User: The target is holo-[acyl-carrier-protein] synthase from Bacillales.

Target sequence: MIKGIGIDIVELNRMKDLLQRQKKIINRVLTPLEKDHFEALSEKRRIEFLAGRFAAKEAFSKAFGTGIGQNLSFLDIEIQKDEKGKPFIIKPFSEGVHLSISHSEQYAIAQVVIEKREEII

Starting minibinder: NDDAEERVEELRALLELAIFSAGPLNPAQEARARAYLAALGGEEIIRNPTEDSERRFDEIYERLRRVFQ

Folding the sequences together gives this model.
Amino acid sequence: MIKGIGIDIVELNRMKDLLQRQKKIINRVLTPLEKDHFEALSEKRRIEFLAGRFAAKEAFSKAFGTGIGQNLSFLDIEIQKDEKGKPFIIKPFSEGVHLSISHSEQYAIAQVVIEKREEII
Amino acid sequence: NDDAEERVEELRALLELAIFSAGPLNPAQEARARAYLAALGGEEIIRNPTEDSERRFDEIYERLRRVFQ
Repeated sequence: MIKGIGIDIVELNRMKDLLQRQKKIINRVLTPLEKDHFEALSEKRRIEFLAGRFAAKEAFSKAFGTGIGQNLSFLDIEIQKDEKGKPFIIKPFSEGVHLSISHSEQYAIAQVVIEKREEII
Repeated sequence: NDDAEERVEELRALLELAIFSAGPLNPAQEARARAYLAALGGEEIIRNPTEDSERRFDEIYERLRRVFQ
């Protein structure tokens, strides 16, 4: 049973322009571990990565039902890759959370589905 | 001082991220979003950072997102 669904789309050119204008947004959007991965990428891949992670975190916040704000920040959400290189959300929790990220030349899109958990009495 | 200046730049980055998250916006919408953020005290928070500044920005961020989706 699904608790929530979220989707977000980000224009790569908008993200590129933002990063050029204010490079410190990296520290606001990416956790330290995600930033390590980001910094190992080529410049083109950095924009795709940042936009994808931004979209994924926005999608998670929508699926969770709070949005990004006082109760859930970008840094509370961490995305890692599994052994096959597939991205997944490890924080704030991973159980019942399903993530997909896709890119084109112009956009990054992410969708998150959060399953409803059984209550423990 | 250097710590205060670094803090201002971090808060300014949060401001720009809030505008970005409200978009994409045309120029008129961006001007309205920046005016709304200023009315909420965003620039004062940037110029006079305190230990609560991040929480105040998170509140402003949440409000901005509600107005513009």

Reply: All structures and binding changes here come from a computer model's assessment of each variant's interface, not from measurement.

User: What does Glu6Gln + Glu16Trp + Pro24Trp do to the binder? Glu6 and Glu16 form salt bridges with target Lys24 and Arg21, respectively, and Pro24 rests against target Arg14.

Reply: Predicted affinity falls, so the starting design remains the incumbent. The mutant cannot be placed reliably on the target. Lost charge pairing or the bulky tryptophans could be responsible, but the edits cannot be judged separately.

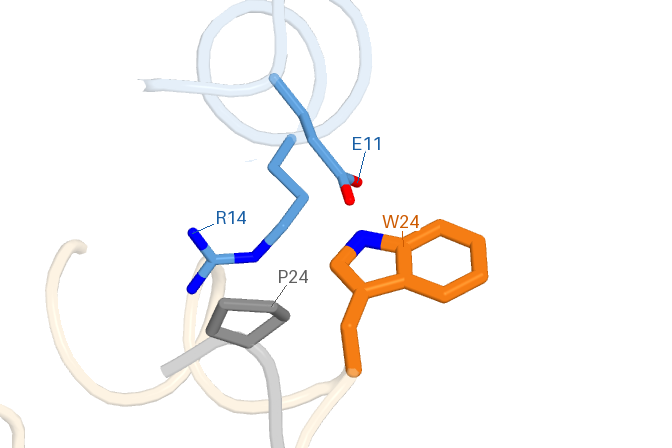
Pro24Trp is overlaid on the earlier pose, with the old side chain gray, the new one orange, and target Glu11 and Arg14 blue. Here and below, any dashes link polar atoms that lie close in one sampled model; some don't hold up in repeat predictions, and the text doesn't count them.

User: What about Glu6Tyr alone, replacing the helix 1 partner of target Lys24?

Reply: Predicted binding is weaker, and Glu6 stays. No dependable binding arrangement emerges. Tyrosine lacks the negative charge that complements lysine, which suggests that this salt bridge helps position the helix.

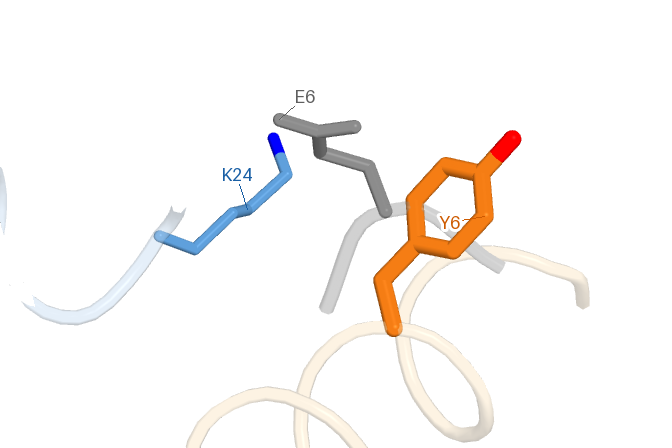
Glu6Tyr is overlaid on the earlier pose beside target Lys24.

User: How does Glu10Asp + Asp58Trp fare? Glu10 in helix 1 grazes target Lys24, while Asp58 in helix 4 just reaches target Gly69 and Gln70.

Reply: Predicted affinity rises, and this mutant becomes the incumbent. Asp10 lies against target Arg28 and forms a salt bridge with it, while Trp58 covers the target loop at Ile68, Gly69, Gln70 and Ser73. Binder Glu9 also gains a hydrogen bond to target Gln22. The shorter acid and the broad ring may each contribute.

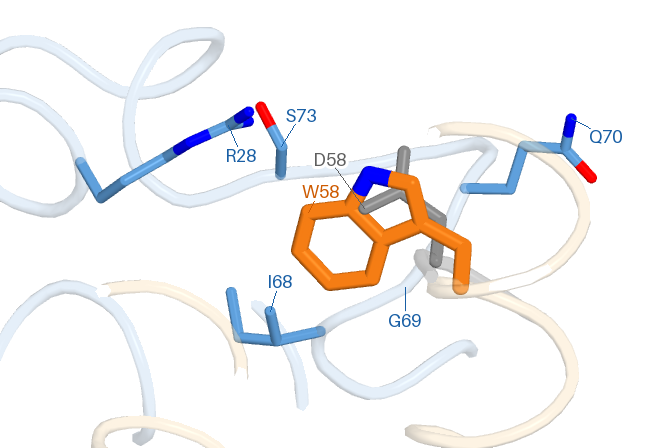
Asp58Trp is shown with target Arg28, Ile68, Gly69, Gln70 and Ser73.

User: Binder Gly23, at the end of helix 1, has only marginal contact with target Arg14. What happens with Gly23Trp?

Reply: The predicted effect is strongly negative, so glycine stays. The binder's placement becomes uncertain. There may be no room for a large ring here, or the turn out of the helix may need glycine's flexibility.

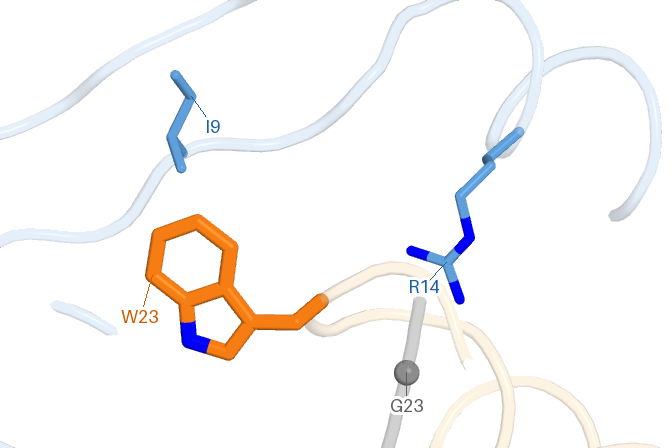
Gly23Trp is overlaid on the earlier pose near target Ile9 and Arg14.

User: And Asn26Asp + Arg55Ala + Trp58Tyr? Loop residue Asn26 has no consistent partner, Arg55 in helix 4 leans on target Gln70, and Trp58 covers the target's Ile68 loop.

Reply: Predicted binding is about the same, and the incumbent is kept. Asp26 finds no regular partner, Ala55 only brushes target Gln70, and Tyr58 meets the same residues as tryptophan. Either aromatic ring appears to suit this loop, and the Arg55 contact seems dispensable, though opposing effects could cancel.

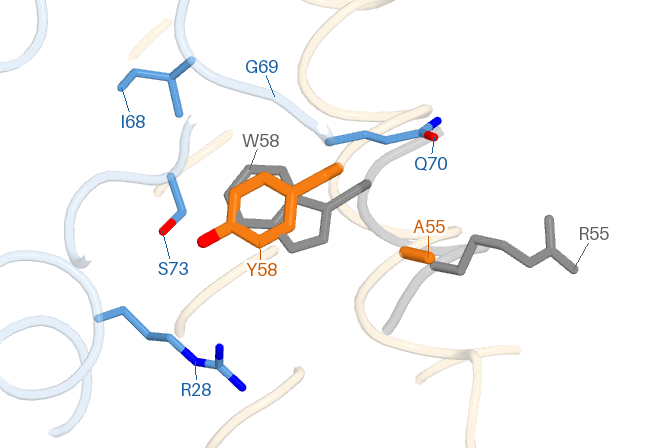
Trp58Tyr and Arg55Ala appear with target Arg28, Ile68, Gly69, Gln70 and Ser73.

User: Phe20 in binder helix 1 nestles among target Val10, Arg14, Met15, Leu18 and Phe54, with a backbone hydrogen bond to Arg14. What does Phe20His do?

Reply: It is predicted to be harmful and is dropped. His20 touches only target Arg14. The binder shifts, and its Leu17 leaves target Val29 while reaching Met15 and Leu18. The smaller, more polar ring is probably a poor match for this largely hydrophobic pocket.

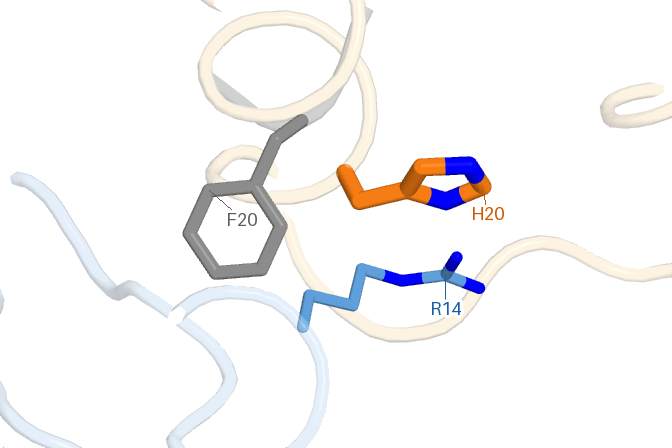
Phe20His is shown beside target Arg14, with the old binder overlaid on the new pose.

User: What about Glu9Asp + Pro24Ile + Tyr61Asn? Glu9 hydrogen bonds to target Gln22 and touches target Lys24, Pro24 meets target Arg14, and Tyr61 in helix 4 rests on target Ile68.

Reply: Predicted affinity falls sharply, leaving the incumbent in place. The modelled complex is too uncertain to assign new contacts. A small, polar asparagine may cover target Ile68 poorly, but the other edits could matter as much.

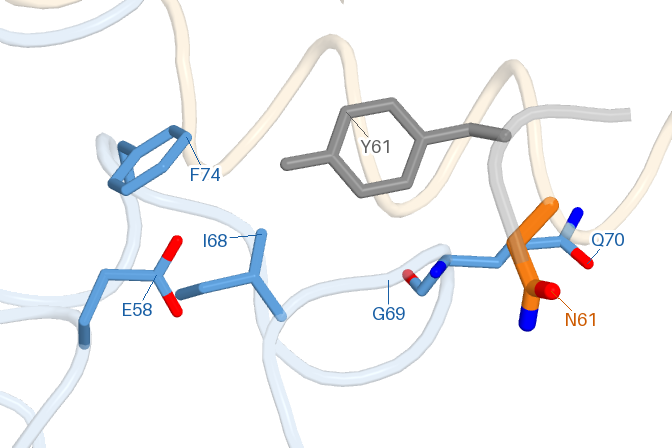
Tyr61Asn is overlaid on the earlier pose near target Glu58, Ile68, Gly69, Gln70 and Phe74.

User: Leu11 in binder helix 1 skims target Arg28. How does Leu11Arg fare?

Reply: Predicted binding is stronger, and Arg11 joins the incumbent. It sits near target Arg28, where like charges should repel, so its own contact does not explain the gain. The binder shifts, bringing its Leu14 against target Ile25 and its Glu16 against target Arg14, while its Ala13 leaves target Gln22 and Lys24. The benefit may come from this repositioning.

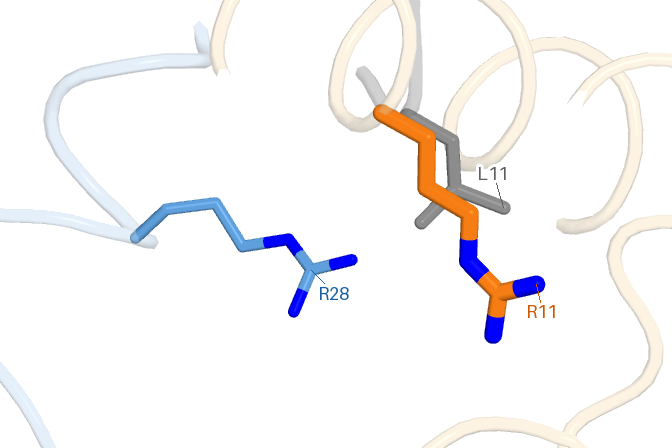
Leu11Arg is shown beside target Arg28, with the old binder overlaid on the new pose.

User: What does Ser21Met + Pro24Lys + Phe57Ile do? Ser21 in helix 1 now shares a backbone hydrogen bond with target Glu11, Pro24 grazes target Glu11 and Arg14, and Phe57 in helix 4 just reaches target Arg28.

Reply: The predicted effect is positive, and all three edits carry forward. The pose shifts again: Met21 brushes target Glu58, Ile57 has no lasting contact, and binder Lys24 forms a salt bridge with target Asp8, though near the target's positive Lys62. Binder Arg11 also moves away from target Arg28. Better overall charge matching may help, but no single edit can be credited.

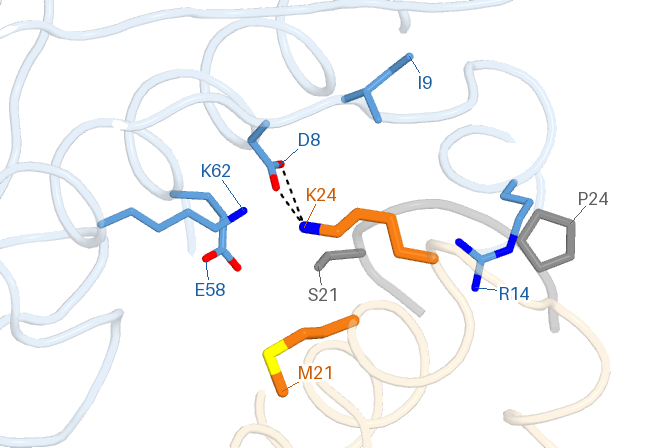
Pro24Lys and Ser21Met appear with target Asp8, Ile9, Arg14, Glu58 and Lys62, with the old binder overlaid on the new pose.

User: And Glu6Lys + Leu17Phe + Glu62Lys? Glu6 pairs with target Lys24, and Leu17 in helix 1 sits against target Ile25, Val29 and Phe54. Glu62 in helix 4 touches target Gly69 and hydrogen bonds to the backbone of target Gln70.

Reply: Predicted binding is far weaker, and the edits are discarded. No convincing complex emerges. Lys6 would put a positive charge opposite target Lys24, Phe17 may crowd its hydrophobic patch, and Lys62 may lose the hydrogen bond. Any of these could contribute.

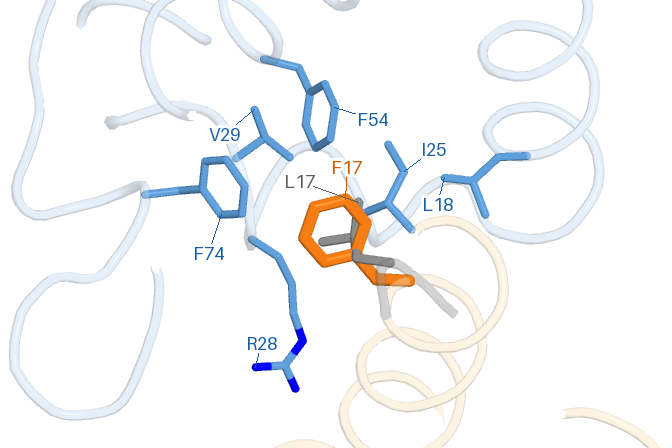
Leu17Phe is shown among target Leu18, Ile25, Arg28, Val29, Phe54 and Phe74.

User: How about Glu9Arg + Met21Gln + Leu25Phe? Glu9 hydrogen bonds to target Gln22, Met21 lightly touches target Glu58, and loop residue Leu25 has no regular partner.

Reply: The combination is predicted to be helpful and becomes the incumbent. Gln21 lies against target Phe54 and hydrogen bonds to target Glu58, and binder Lys24 gains contact with target Ile9. Arg9 only grazes target Gln22 and Lys24, while Phe25 makes no consistent contact. Glutamine's amide plausibly suits the nearby acid better than methionine does, though its effect is not isolated.

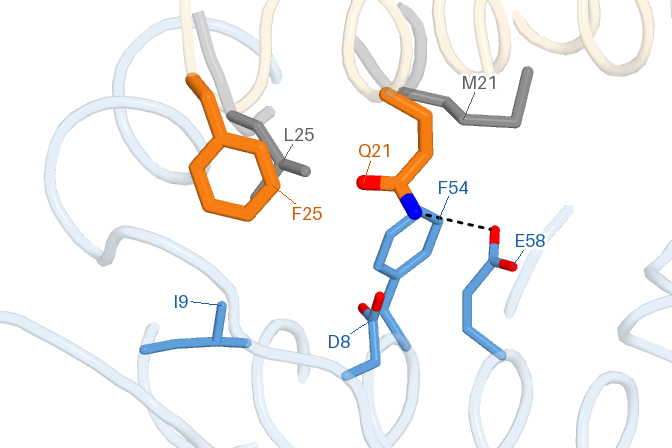
Met21Gln and Leu25Phe appear with target Asp8, Ile9, Phe54 and Glu58.

User: What happens with Phe20Ile + Arg34Ile? Phe20 occupies the pocket around target Met15, Leu18 and Phe54, and Arg34 in helix 2 lies near the similarly charged target Arg21.

Reply: Predicted affinity falls steeply, so the incumbent stands. Ile20 retains only target Arg14, Ile34 has no stable partner, and binder Glu6 loses its salt bridge. Ending the repulsion at position 34 apparently cannot compensate. As with histidine, failure to fill the pocket is a likely cause.

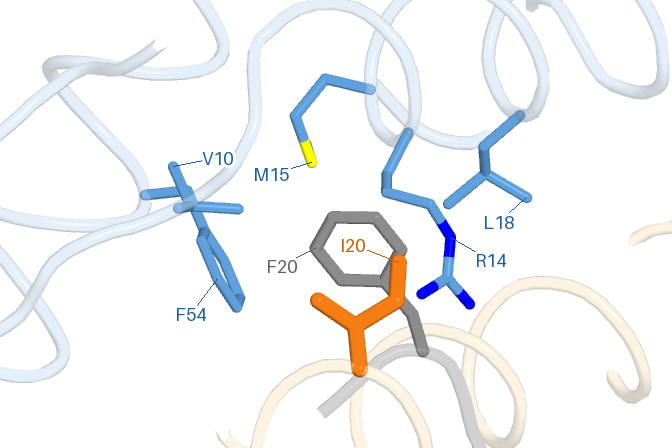
Phe20Ile is shown with target Val10, Arg14, Met15, Leu18 and Phe54.

User: What about Ala13Val + Glu54Phe? Ala13 in helix 1 fits against target Lys24 and Ile25, and Glu54 in helix 4 forms a salt bridge with target Arg28.

Reply: This pair is predicted to be very harmful and is not kept. Val13 retains alanine's neighbors and also reaches target Arg28, which the binder's new Phe54 hardly contacts. Binder Asp10 loses a backbone hydrogen bond to that arginine. The missing salt bridge, crowding by the branched valine, or both may be responsible.

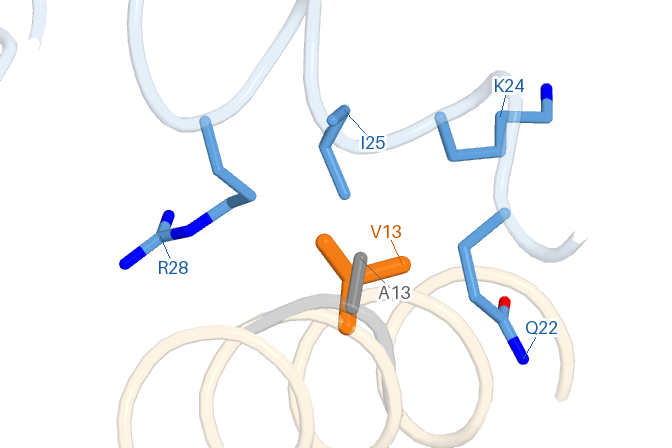
Ala13Val appears with target Gln22, Lys24, Ile25 and Arg28.

User: And Arg12His + Leu14Pro, both in helix 1? Arg12 skims target Gln22, and Leu14 rests against target Arg28.

Reply: Predicted binding is much weaker, and neither edit is retained. The mutant has no reliable placement. Proline lacks the backbone hydrogen needed in the middle of a helix, so it may distort the segment carrying much of the interface.

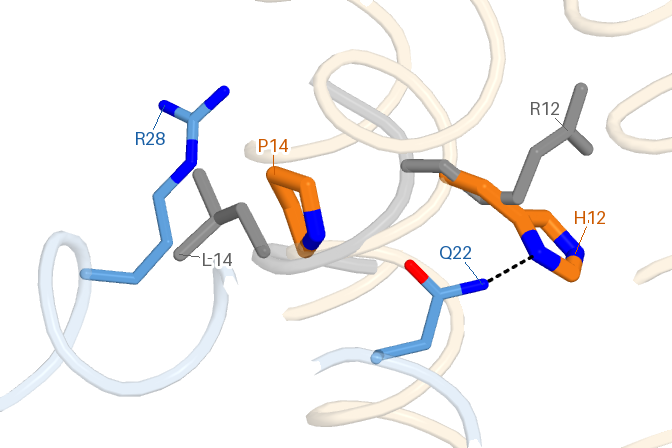
Leu14Pro and Arg12His are shown with target Gln22 and Arg28.

User: What does Arg12His do alone, given that arginine's light contact with target Gln22?

Reply: The predicted effect is negative, so Arg12 stays. His12 still just reaches target Gln22, which offers little explanation. Elsewhere, binder Glu16 leaves target Gln22 and binder Lys24 leaves target Ile9, although other contacts form. The larger drop in the double mutant suggests that proline adds harm of its own.

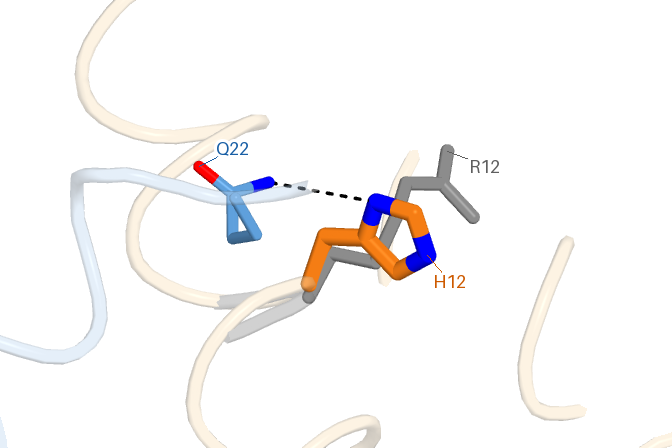
Arg12His is shown beside target Gln22.

User: Binder Lys24, in the loop, pairs with target Asp8, touches target Ile9 and hydrogen bonds to its backbone, and sits near target Lys62. How does Lys24Arg fare?

Reply: It is predicted to be harmless but no improvement, so the incumbent keeps lysine. Arg24 gives up those contacts and merely brushes target Glu11 and Arg14. Lysine's interactions may therefore add little overall, perhaps because repulsion from target Lys62 offsets them.

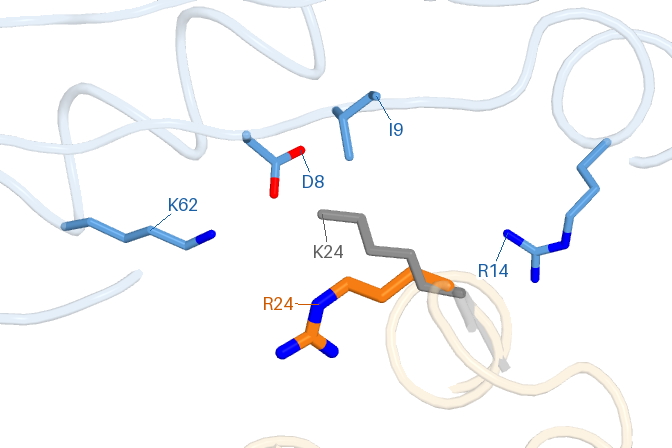
Lys24Arg appears with target Asp8, Ile9, Arg14 and Lys62.

User: Which design is best overall?

Reply: The incumbent, with Glu9Arg + Glu10Asp + Leu11Arg + Ser21Gln + Pro24Lys + Leu25Phe + Phe57Ile + Asp58Trp. Its predicted binding is far stronger than the starting design's, and its interface is modelled with confidence.

Final sequence: NDDAEERVRDRRALLELAIFQAGKFNPAQEARARAYLAALGGEEIIRNPTEDSERRIWEIYERLRRVFQ

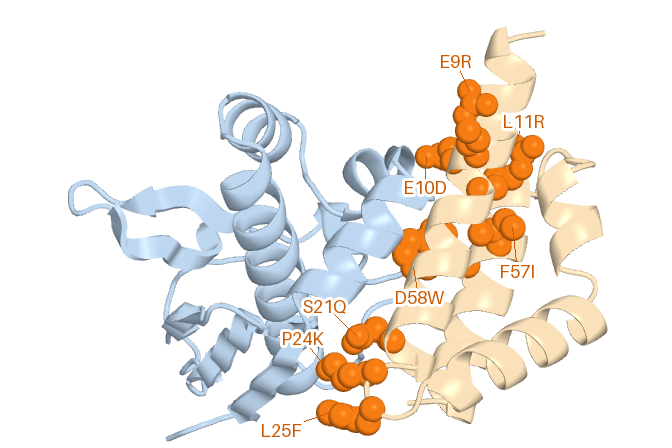
The final complex shows the target in pale blue and the binder in pale orange, with side chains that differ from the start as orange spheres.

User: What does this target want from a binder?

Reply: The predictions favor an unbroken helix 1 with a hydrophobic face. Binder Phe20 fills the pocket around target Met15, Leu18 and Phe54, Leu17 meets target Ile25, Val29, Phe54 and Phe74, and a small Ala13 fits against target Lys24 and Ile25. Acids complement the surrounding positive charges: binder Glu6 pairs with target Lys24, Asp10 and Glu54 with target Arg28, and Glu30 with target Arg14.

On helix 4, the favored designs cover the target's Ile68 loop with tryptophan or tyrosine at position 58, alongside Tyr61 and Glu62. Binder Gln21 offers target Glu58 a hydrogen bond, though the evidence for positions 21 and 58 comes from combined edits. Binder Arg11 is favored over leucine, apparently indirectly, and position 24 accepts lysine or arginine.

The predictions argue against histidine or isoleucine at binder position 20, tryptophan at 23, histidine at 12, proline within helix 1, and mutants that remove the acids facing target Lys24 and Arg28.